Researcher: The target is alkylmercury lyase from Sinomonas, an enzyme that breaks carbon–mercury bonds; this chain may be only one of its domains. The binder is a nanobody.
Target sequence: MRFPPTIHVLYIEDCPNWEGALRLARDAAWSAGAAEVDVLATEVSTPQQAAQLGFAGSPTILVAGRDPFPGVRSPALKCRVFQTSGGPSGLPDRGQLVQAIRTAIAA
Starting nanobody: EVQLVESGGGLVQAGGSLRLFCAASGFTVSRYWMAWLRQAPGKRREWVALIITDGDTYYADSVKDRFTISRDNAKNTVSLQMNSLKPEDTAIYFCARWEYTGPTLWGQGTQVTVSS

Structure prediction before any mutation:
């Protein structure tokens, strides 16, 4: 039996959007057929923790331990801006997240 | 009740400058991503500039290097310095609170008219 992938939202409280990222991750998991997976959230409070967890700015959404979105890992405790066709965004593209989860399920 | 009130618009000749102001009430601007948007006659509203909570700023290509967004946390205001104005900058300018992927609250706007 394969377990569904872990979805992990890394955040810092001073950056907004992390609660929206949790809702997005849960919605994307449902759409990908992984509705039973729990979405985990971890506050990142030190640069060392950020490096260890693969933080790339708040929010970082890890699917099976990997960040599916373009970006550079950084120990800096800063907000993340996702580049979208409509301009800067505080959340990643929903469809790309759904597809990343589907890919992880198939693996 | 949360509100955003824009001011500072007006008529200016091409090549001139204006500074727009946005006064926020009912919330603290430094806790949100804040933006300026604009809407020219017959066109859709477009984002112009964004300042995020950590102080980083972002600009649409059409205004980069001419416009500067800034935040005054003590006065709870956001401003937009507009230099080297062009007739195509003519628009109603809106200050907006930005949540997630876009604006969720904005004011009534202030008219900027750039004459040739």
């Amino acid at each position: 039996m394969r377990f569904p992938p872990t979805i992990h939202v890394l955040y810092i409280e001073d950056c907004p959007n992390w609660e929206g990222a949790l809702r997005l991750a849960r919605d994307a998991a449902w759409s990908a057929g992984a509705a039973e997976v729990d979405v985990l959230a971890t506050e990142v409070s030190t640069p060392q923790q950020a490096a260890q967890l693969g933080f790339a700015g708040s929010p970082t959404i890890l699917v099976a331990g990997r960040d599916p979105f373009p970006g550079v890992r950084s120990p800096a405790l800063k907000c993340r801006v996702f580049q979208t066709s409509g301009g800067p965004s505080g959340l990643p593209d929903r469809g790309q997240l759904v597809q990343a989860i589907r890919t992880a399920i198939a693996a | 009740e949360v509100q955003l009130v824009e001011s500072g618009g007006g008529l200016v000749q091409a090549g001139g400058s204006l500074r727009l102001f946005c006064a926020a009430s009912g919330f603290t601007v430094s806790r949100y991503w804040m933006a300026w948007l604009r809407q020219a006659p017959g066109k859709r509203r477009e984002w112009v500039a964004l300042i995020i909570t950590d102080g980083d700023t972002y600009y649409a290509d059409s205004v980069k290097d001419r416009f500067t967004i800034s935040r005054d946390n003590a006065k709870n205001t956001v401003s937009l310095q507009m230099n080297s104005l062009k007739p195509e900058d003519t628009a109603i300018y809106f200050c907006a609170r930005w949540e997630y992927t876009g604006p969720t609250l904005w004011g009534q706007g202030t008219q900027v008219t750039v004459s040739s």
Where do they meet?

Modeller: On the target, at helix residues N17, G20 and R23 and loop residues D14–P16, K78–V81 and G87–L91. On the nanobody, W33 (CDR1) packs on P16, V81, S89 and G90. W47 (framework) and L50 (CDR2) pack on P88. Also in CDR2, I52 and Y58 pack on V81, T53 packs on P16, D54 hydrogen-bonds to the backbone of C79, and D56 forms a salt bridge with K78. In CDR3, Y100 packs on N17, G20 and L91 and hydrogen-bonds to R23, while its backbone bonds to N17 and G90; T101 packs on L91. Numbers run straight along each chain, not by an antibody scheme. Nothing here has been measured: the structures and the outcomes are all computed.

Researcher: Take this start as the reference. What does the mutant L50A/Y100H do?

Modeller: It is predicted to be deleterious, so the reference stays. The model gives no reliable placement for the mutant, so its new contacts can't be read. Alanine is much smaller than leucine, which probably leaves P88 less covered, but Y100H changes at the same time and the blame can't be divided.

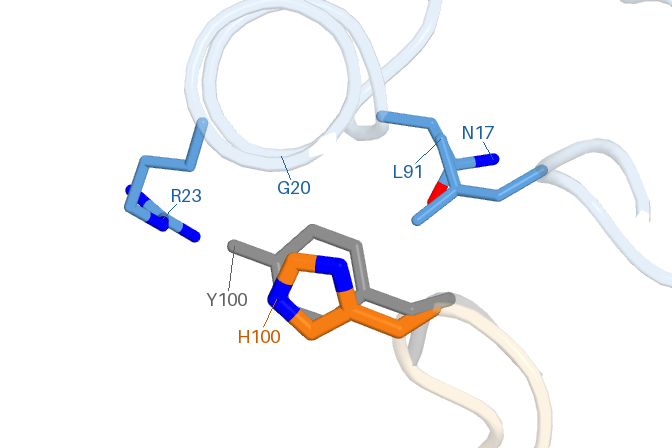
Y100H near target residues N17, G20, R23 and L91, with the old side chain gray, the new one orange and the target blue. Only one of the repeated predictions is pictured each time, with dashes for its possible hydrogen bonds; the text counts only contacts that most of the models share.

Researcher: And D54N/Y58H, both in CDR2?

Modeller: Strongly deleterious, by prediction; the reference is unchanged. D54 holds the C79 backbone and Y58 covers V81, and the mutant's pose is too uncertain to show what replaces them. Asparagine is close to aspartate in size but has no negative charge, a likely drawback so near K78.

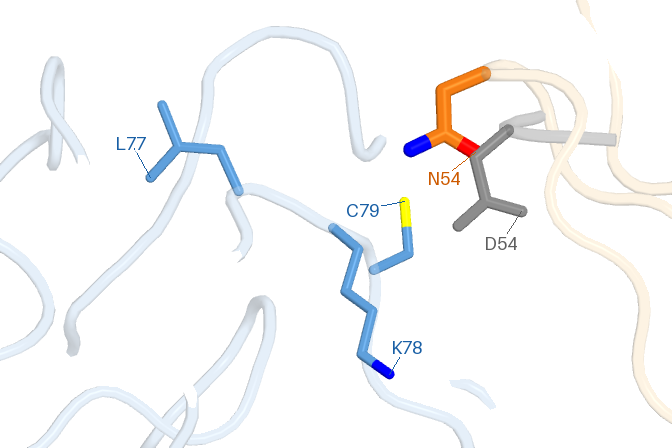
D54N near target residues L77, K78 and C79.

Researcher: Does T53I/Y58N fare differently from that?

Modeller: It is also predicted to be deleterious, though less severely, and is not kept. T53 sits on P16 and Y58 on V81 in the reference; the mutant has no dependable pose to compare. Asparagine lacks tyrosine's aromatic ring, which may cost contact with V81.

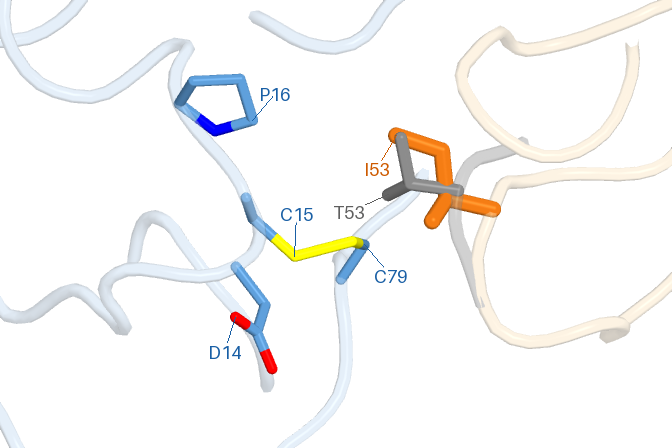
T53I near target residues D14, C15, P16 and C79.

Researcher: What about T53S/Y100F?

Modeller: The prediction is strongly deleterious, and the reference stands. Phenylalanine keeps the ring of Y100 but lacks its hydroxyl, so it probably can't replace the side-chain hydrogen bond to R23. T53S changes too, and without a trusted pose the two effects can't be separated.

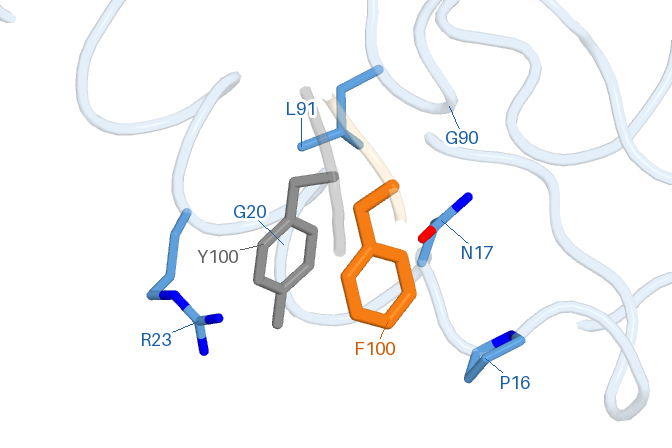
Y100F near target residues P16, N17, G20, R23, G90 and L91.

Researcher: Now three edits: R31N in CDR1, with I52Y and D54L in CDR2.

Modeller: This mutant is predicted to be strongly deleterious and is dropped. R31 has no steady target contact to lose, whereas I52 packs on V81 and D54 bonds to the C79 backbone. Leucine can't make a side-chain hydrogen bond, a plausible part of the loss, but the mutant's own contacts are unresolved.

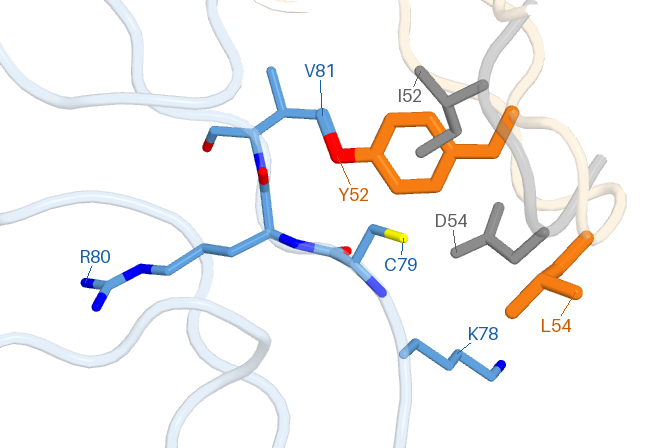
I52Y and D54L near target residues K78, C79, R80 and V81.

Researcher: Y100H again, this time with I52V?

Modeller: Beneficial, according to the prediction, so V52 and H100 enter the reference. H100 keeps the backbone bonds to N17 and G90 and the hydrogen bond to R23, adds a side-chain bond to N17, and gives up packing on G20. V52 touches C79 and V81 only lightly, while W33 and D54 now pack on C79. Histidine is smaller than tyrosine yet still polar, which may suit N17 and R23. Since Y100H can sit in an improved design, L50A becomes the likelier culprit in the first mutant, though that isn't proven.

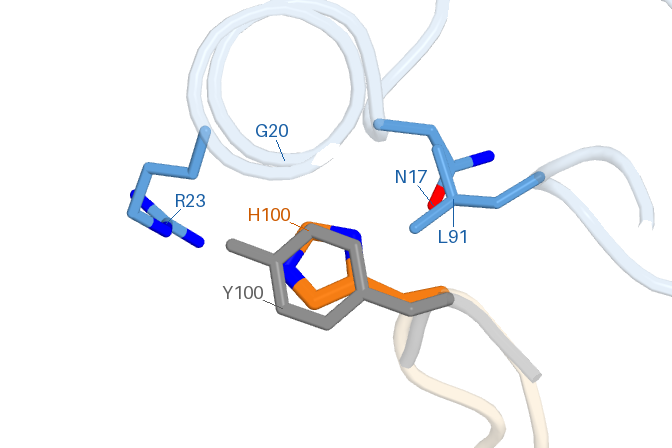
Y100H, made together with I52V, near target residues N17, G20, R23 and L91.

Researcher: From that reference, L50K/T53L?

Modeller: Predicted to be strongly deleterious; the reference holds. L50 packs on P88, and T53 lies loosely against D14, C15, P16 and C79. Lysine brings a positive charge to a spot where leucine meets a proline, probably a poor exchange. The mutant's pose is too unsure to say more.

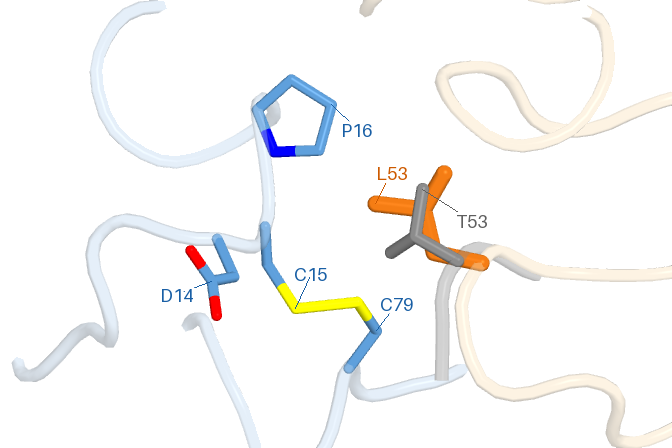
T53L near target residues D14, C15, P16 and C79.

Researcher: Next, V52I/H100N/T101D.

Modeller: It is predicted to be beneficial, and I52, N100 and D101 are carried forward. The contacts don't explain why. I52 packs on V81 again, and N100 keeps its backbone bonds to N17 and G90 and its packing on L91, but the side-chain bonds to N17 and R23 disappear. D101 only grazes S89, G90 and L91, and W33 and D54 lose some packing around K78 and C79. None of the three edits can be credited alone.

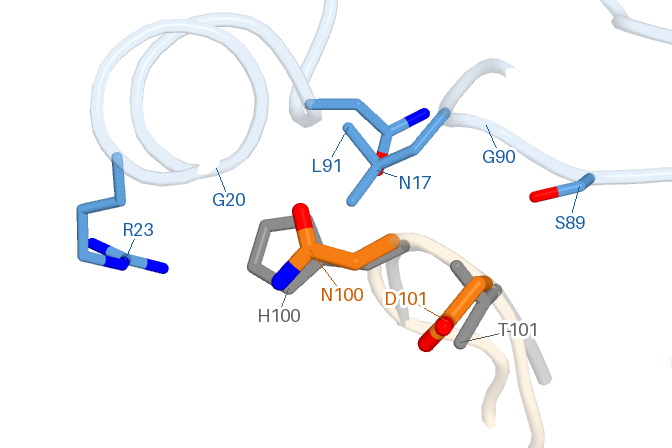
H100N and T101D near target residues N17, G20, R23, S89, G90 and L91.

Researcher: T53I returns here, with Y58A. What happens?

Modeller: The mutant is predicted to be strongly deleterious and is not adopted. T53 packs on P16 and Y58 on V81 before the change; afterwards no pose is firm enough to read. Alanine is far smaller than tyrosine, so V81 is probably left less covered.

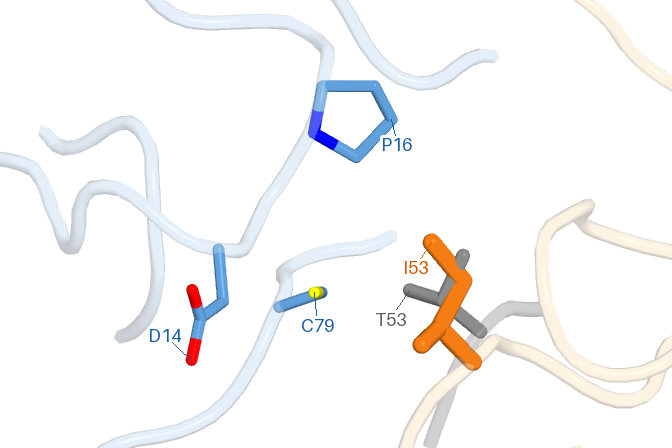
T53I near target residues D14, P16 and C79.

Researcher: And T53S/E99D/N100D?

Modeller: Strongly deleterious in the prediction, leaving the reference as it was. T53 packs on P16, E99 just brushes N17, and N100 holds N17 and G90 through its backbone. R23 lies nearby and might seem to welcome an acid at 100, so charge alone doesn't account for the result, and the unsettled pose offers no answer.

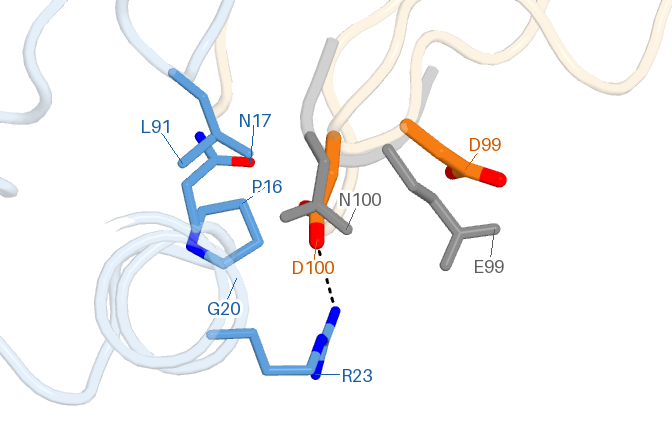
E99D and N100D near target residues P16, N17, G20, R23 and L91.

Researcher: What does D56Q/N100Q do?

Modeller: It is predicted to be strongly deleterious, and here the contacts can be read. Q56 packs on K78 and bonds to the C79 backbone, but an uncharged side chain can't keep the salt bridge, a likely cost. Q100's backbone bonds to S89 instead of N17, while still holding G90. T53 leaves P16, and new W98 contacts with P88 don't rescue the mutant. The reference remains.

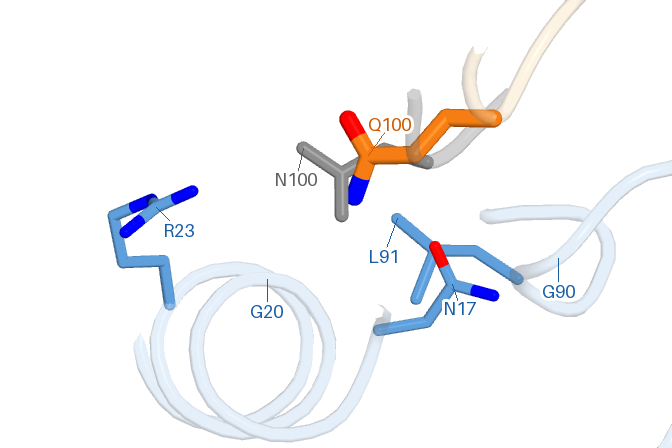
N100Q near target residues N17, G20, R23, G90 and L91.

Researcher: W33Y/D54M touches CDR1 and CDR2. How does it do?

Modeller: The reference survives, because this mutant is predicted to be strongly deleterious. Y33 keeps P16, adds C79 and bonds to the R80 backbone, but no longer packs on V81, S89 or G90; tyrosine's smaller ring may be the reason. M54 packs on L77, K78 and C79, yet the neighbouring D56 loses its salt bridge with K78. More packing at 54 doesn't make up for the rest.

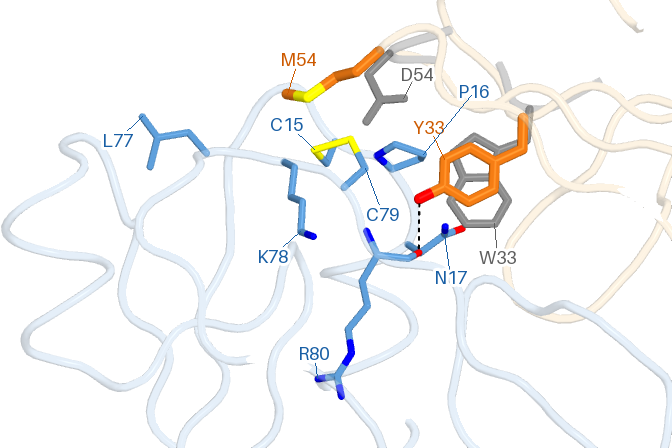
W33Y and D54M near target residues C15, P16, N17, L77, K78, C79 and R80.

Researcher: Suppose tyrosine goes back in at 100: L50I/N100Y/D101S.

Modeller: That is predicted to be strongly deleterious, and the reference is retained. I50 still packs on P88. Y100 recovers packing on N17 and G20 and the bond to R23, but not the backbone bond to N17. S101 packs on S89, and W98 bonds to the P88 backbone. So large a loss isn't explained by these contacts, and no single edit can be blamed.

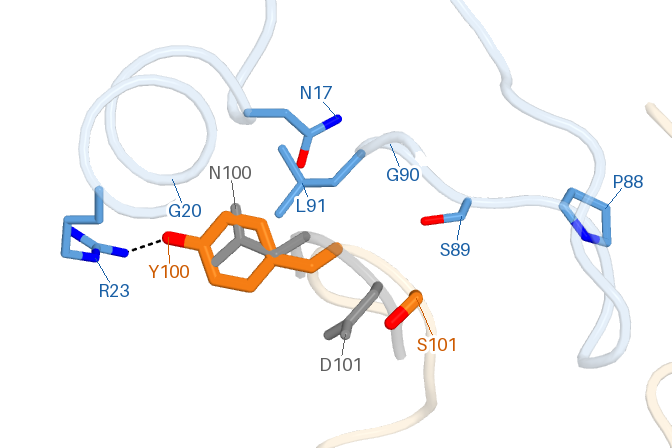
N100Y and D101S near target residues N17, G20, R23, P88, S89, G90 and L91.

Researcher: Is D54N/Y58H any different in this newer reference?

Modeller: No, it is again predicted to be strongly deleterious. D54 now touches K78 and C79 only lightly, and Y58 still packs on V81. Histidine is aromatic but smaller and more polar than tyrosine, so it probably covers V81 less well. The pose is unreliable once more, and the reference stays.

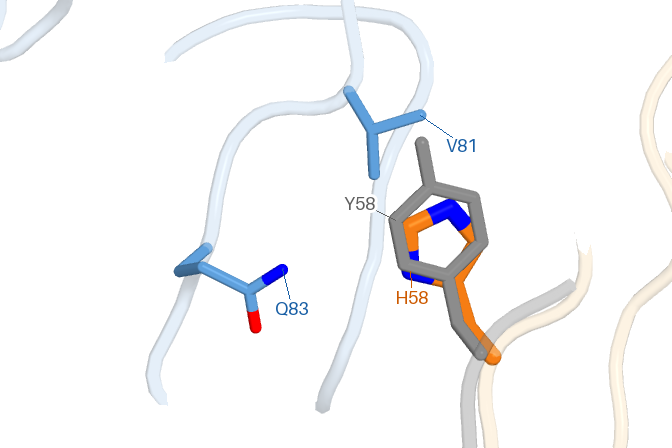
Y58H near target residues V81 and Q83.

Researcher: Then I52V/W98I?

Modeller: This mutant is predicted to be beneficial and becomes the reference, with V52 and I98. V52 touches C79 and V81 lightly, and I98 has no steady contact where W98 only skimmed P88. The gains lie elsewhere: W33 packs on C79, L50 on V81 and D54 on K78. Perhaps the smaller side chains let their neighbours settle closer, but the two edits can't be told apart.

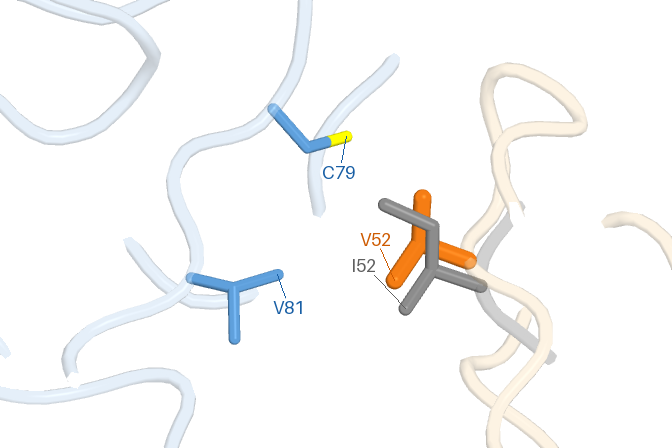
I52V near target residues C79 and V81.

Researcher: V52I/N100D/T104S, from there?

Modeller: The prediction is strongly deleterious, so nothing changes in the reference. T104 has no steady contact, and isoleucine at 52 already appears in an improved design, which makes N100D the main suspect. That remains an inference, since the pose is too uncertain to show what the aspartate does.

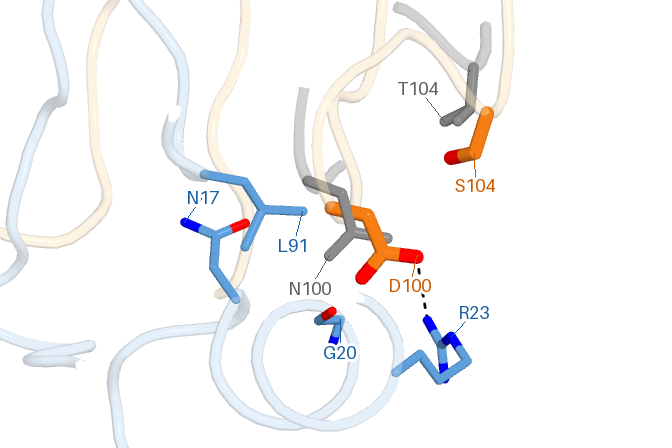
N100D and T104S near target residues N17, G20, R23 and L91.

Researcher: And T53Q/D54N?

Modeller: Strongly deleterious as predicted, and not kept. In the reference T53 packs on P16 and bonds to the D14 backbone, while D54 packs on K78 and C79 and bonds to the C79 backbone. Glutamine is bulkier than threonine, and asparagine lacks aspartate's charge; either could hurt, but no trustworthy pose shows which does.

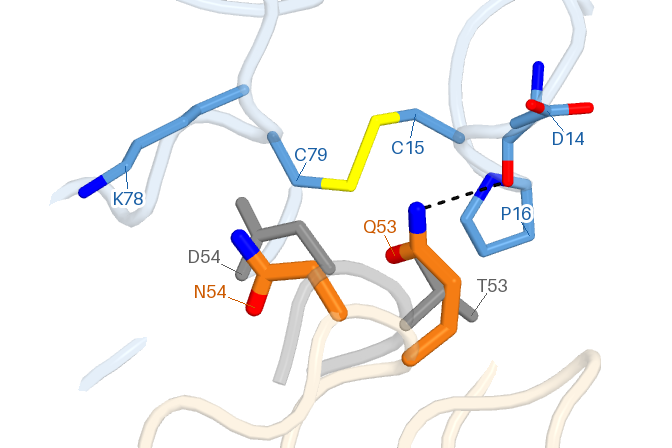
T53Q and D54N near target residues D14, C15, P16, K78 and C79.

Researcher: Which design is best overall?

Modeller: The I52V/W98I mutant, predicted to be strongly beneficial relative to the start. It differs from the start by I52V, W98I, Y100N and T101D.
Best design: EVQLVESGGGLVQAGGSLRLFCAASGFTVSRYWMAWLRQAPGKRREWVALIVTDGDTYYADSVKDRFTISRDNAKNTVSLQMNSLKPEDTAIYFCARIENDGPTLWGQGTQVTVSS

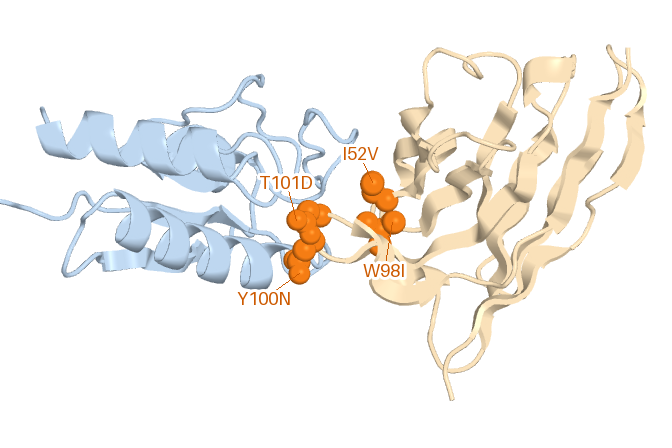
The whole complex, target pale blue and binder pale orange, with the side chains that differ from the start as orange spheres.

Researcher: What does this target want from a binder?

Modeller: The predictions favor an acid at 54 and another at 56, facing K78 and C79. Asparagine, leucine and methionine at 54, and glutamine at 56, appear only in deleterious mutants. They favor threonine at 53, small and partly polar, against D14 and P16; serine, isoleucine, leucine and glutamine all accompany losses. Large aromatics suit 33 and 58, where W33 spans P16 to G90 and Y58 covers V81. Leucine suits 50, against P88 and V81; alanine, lysine and isoleucine there all come with losses.

Position 52 accepts valine or isoleucine. Position 100 depends on its surroundings: histidine and then asparagine appear in improved designs, while aspartate, glutamine, phenylalanine and a return to tyrosine do not. Its backbone bonds to N17 and G90 seem worth preserving. Almost all these edits came in combination, so each lesson is a lean rather than a proof, and whether any of these designs really binds is unknown.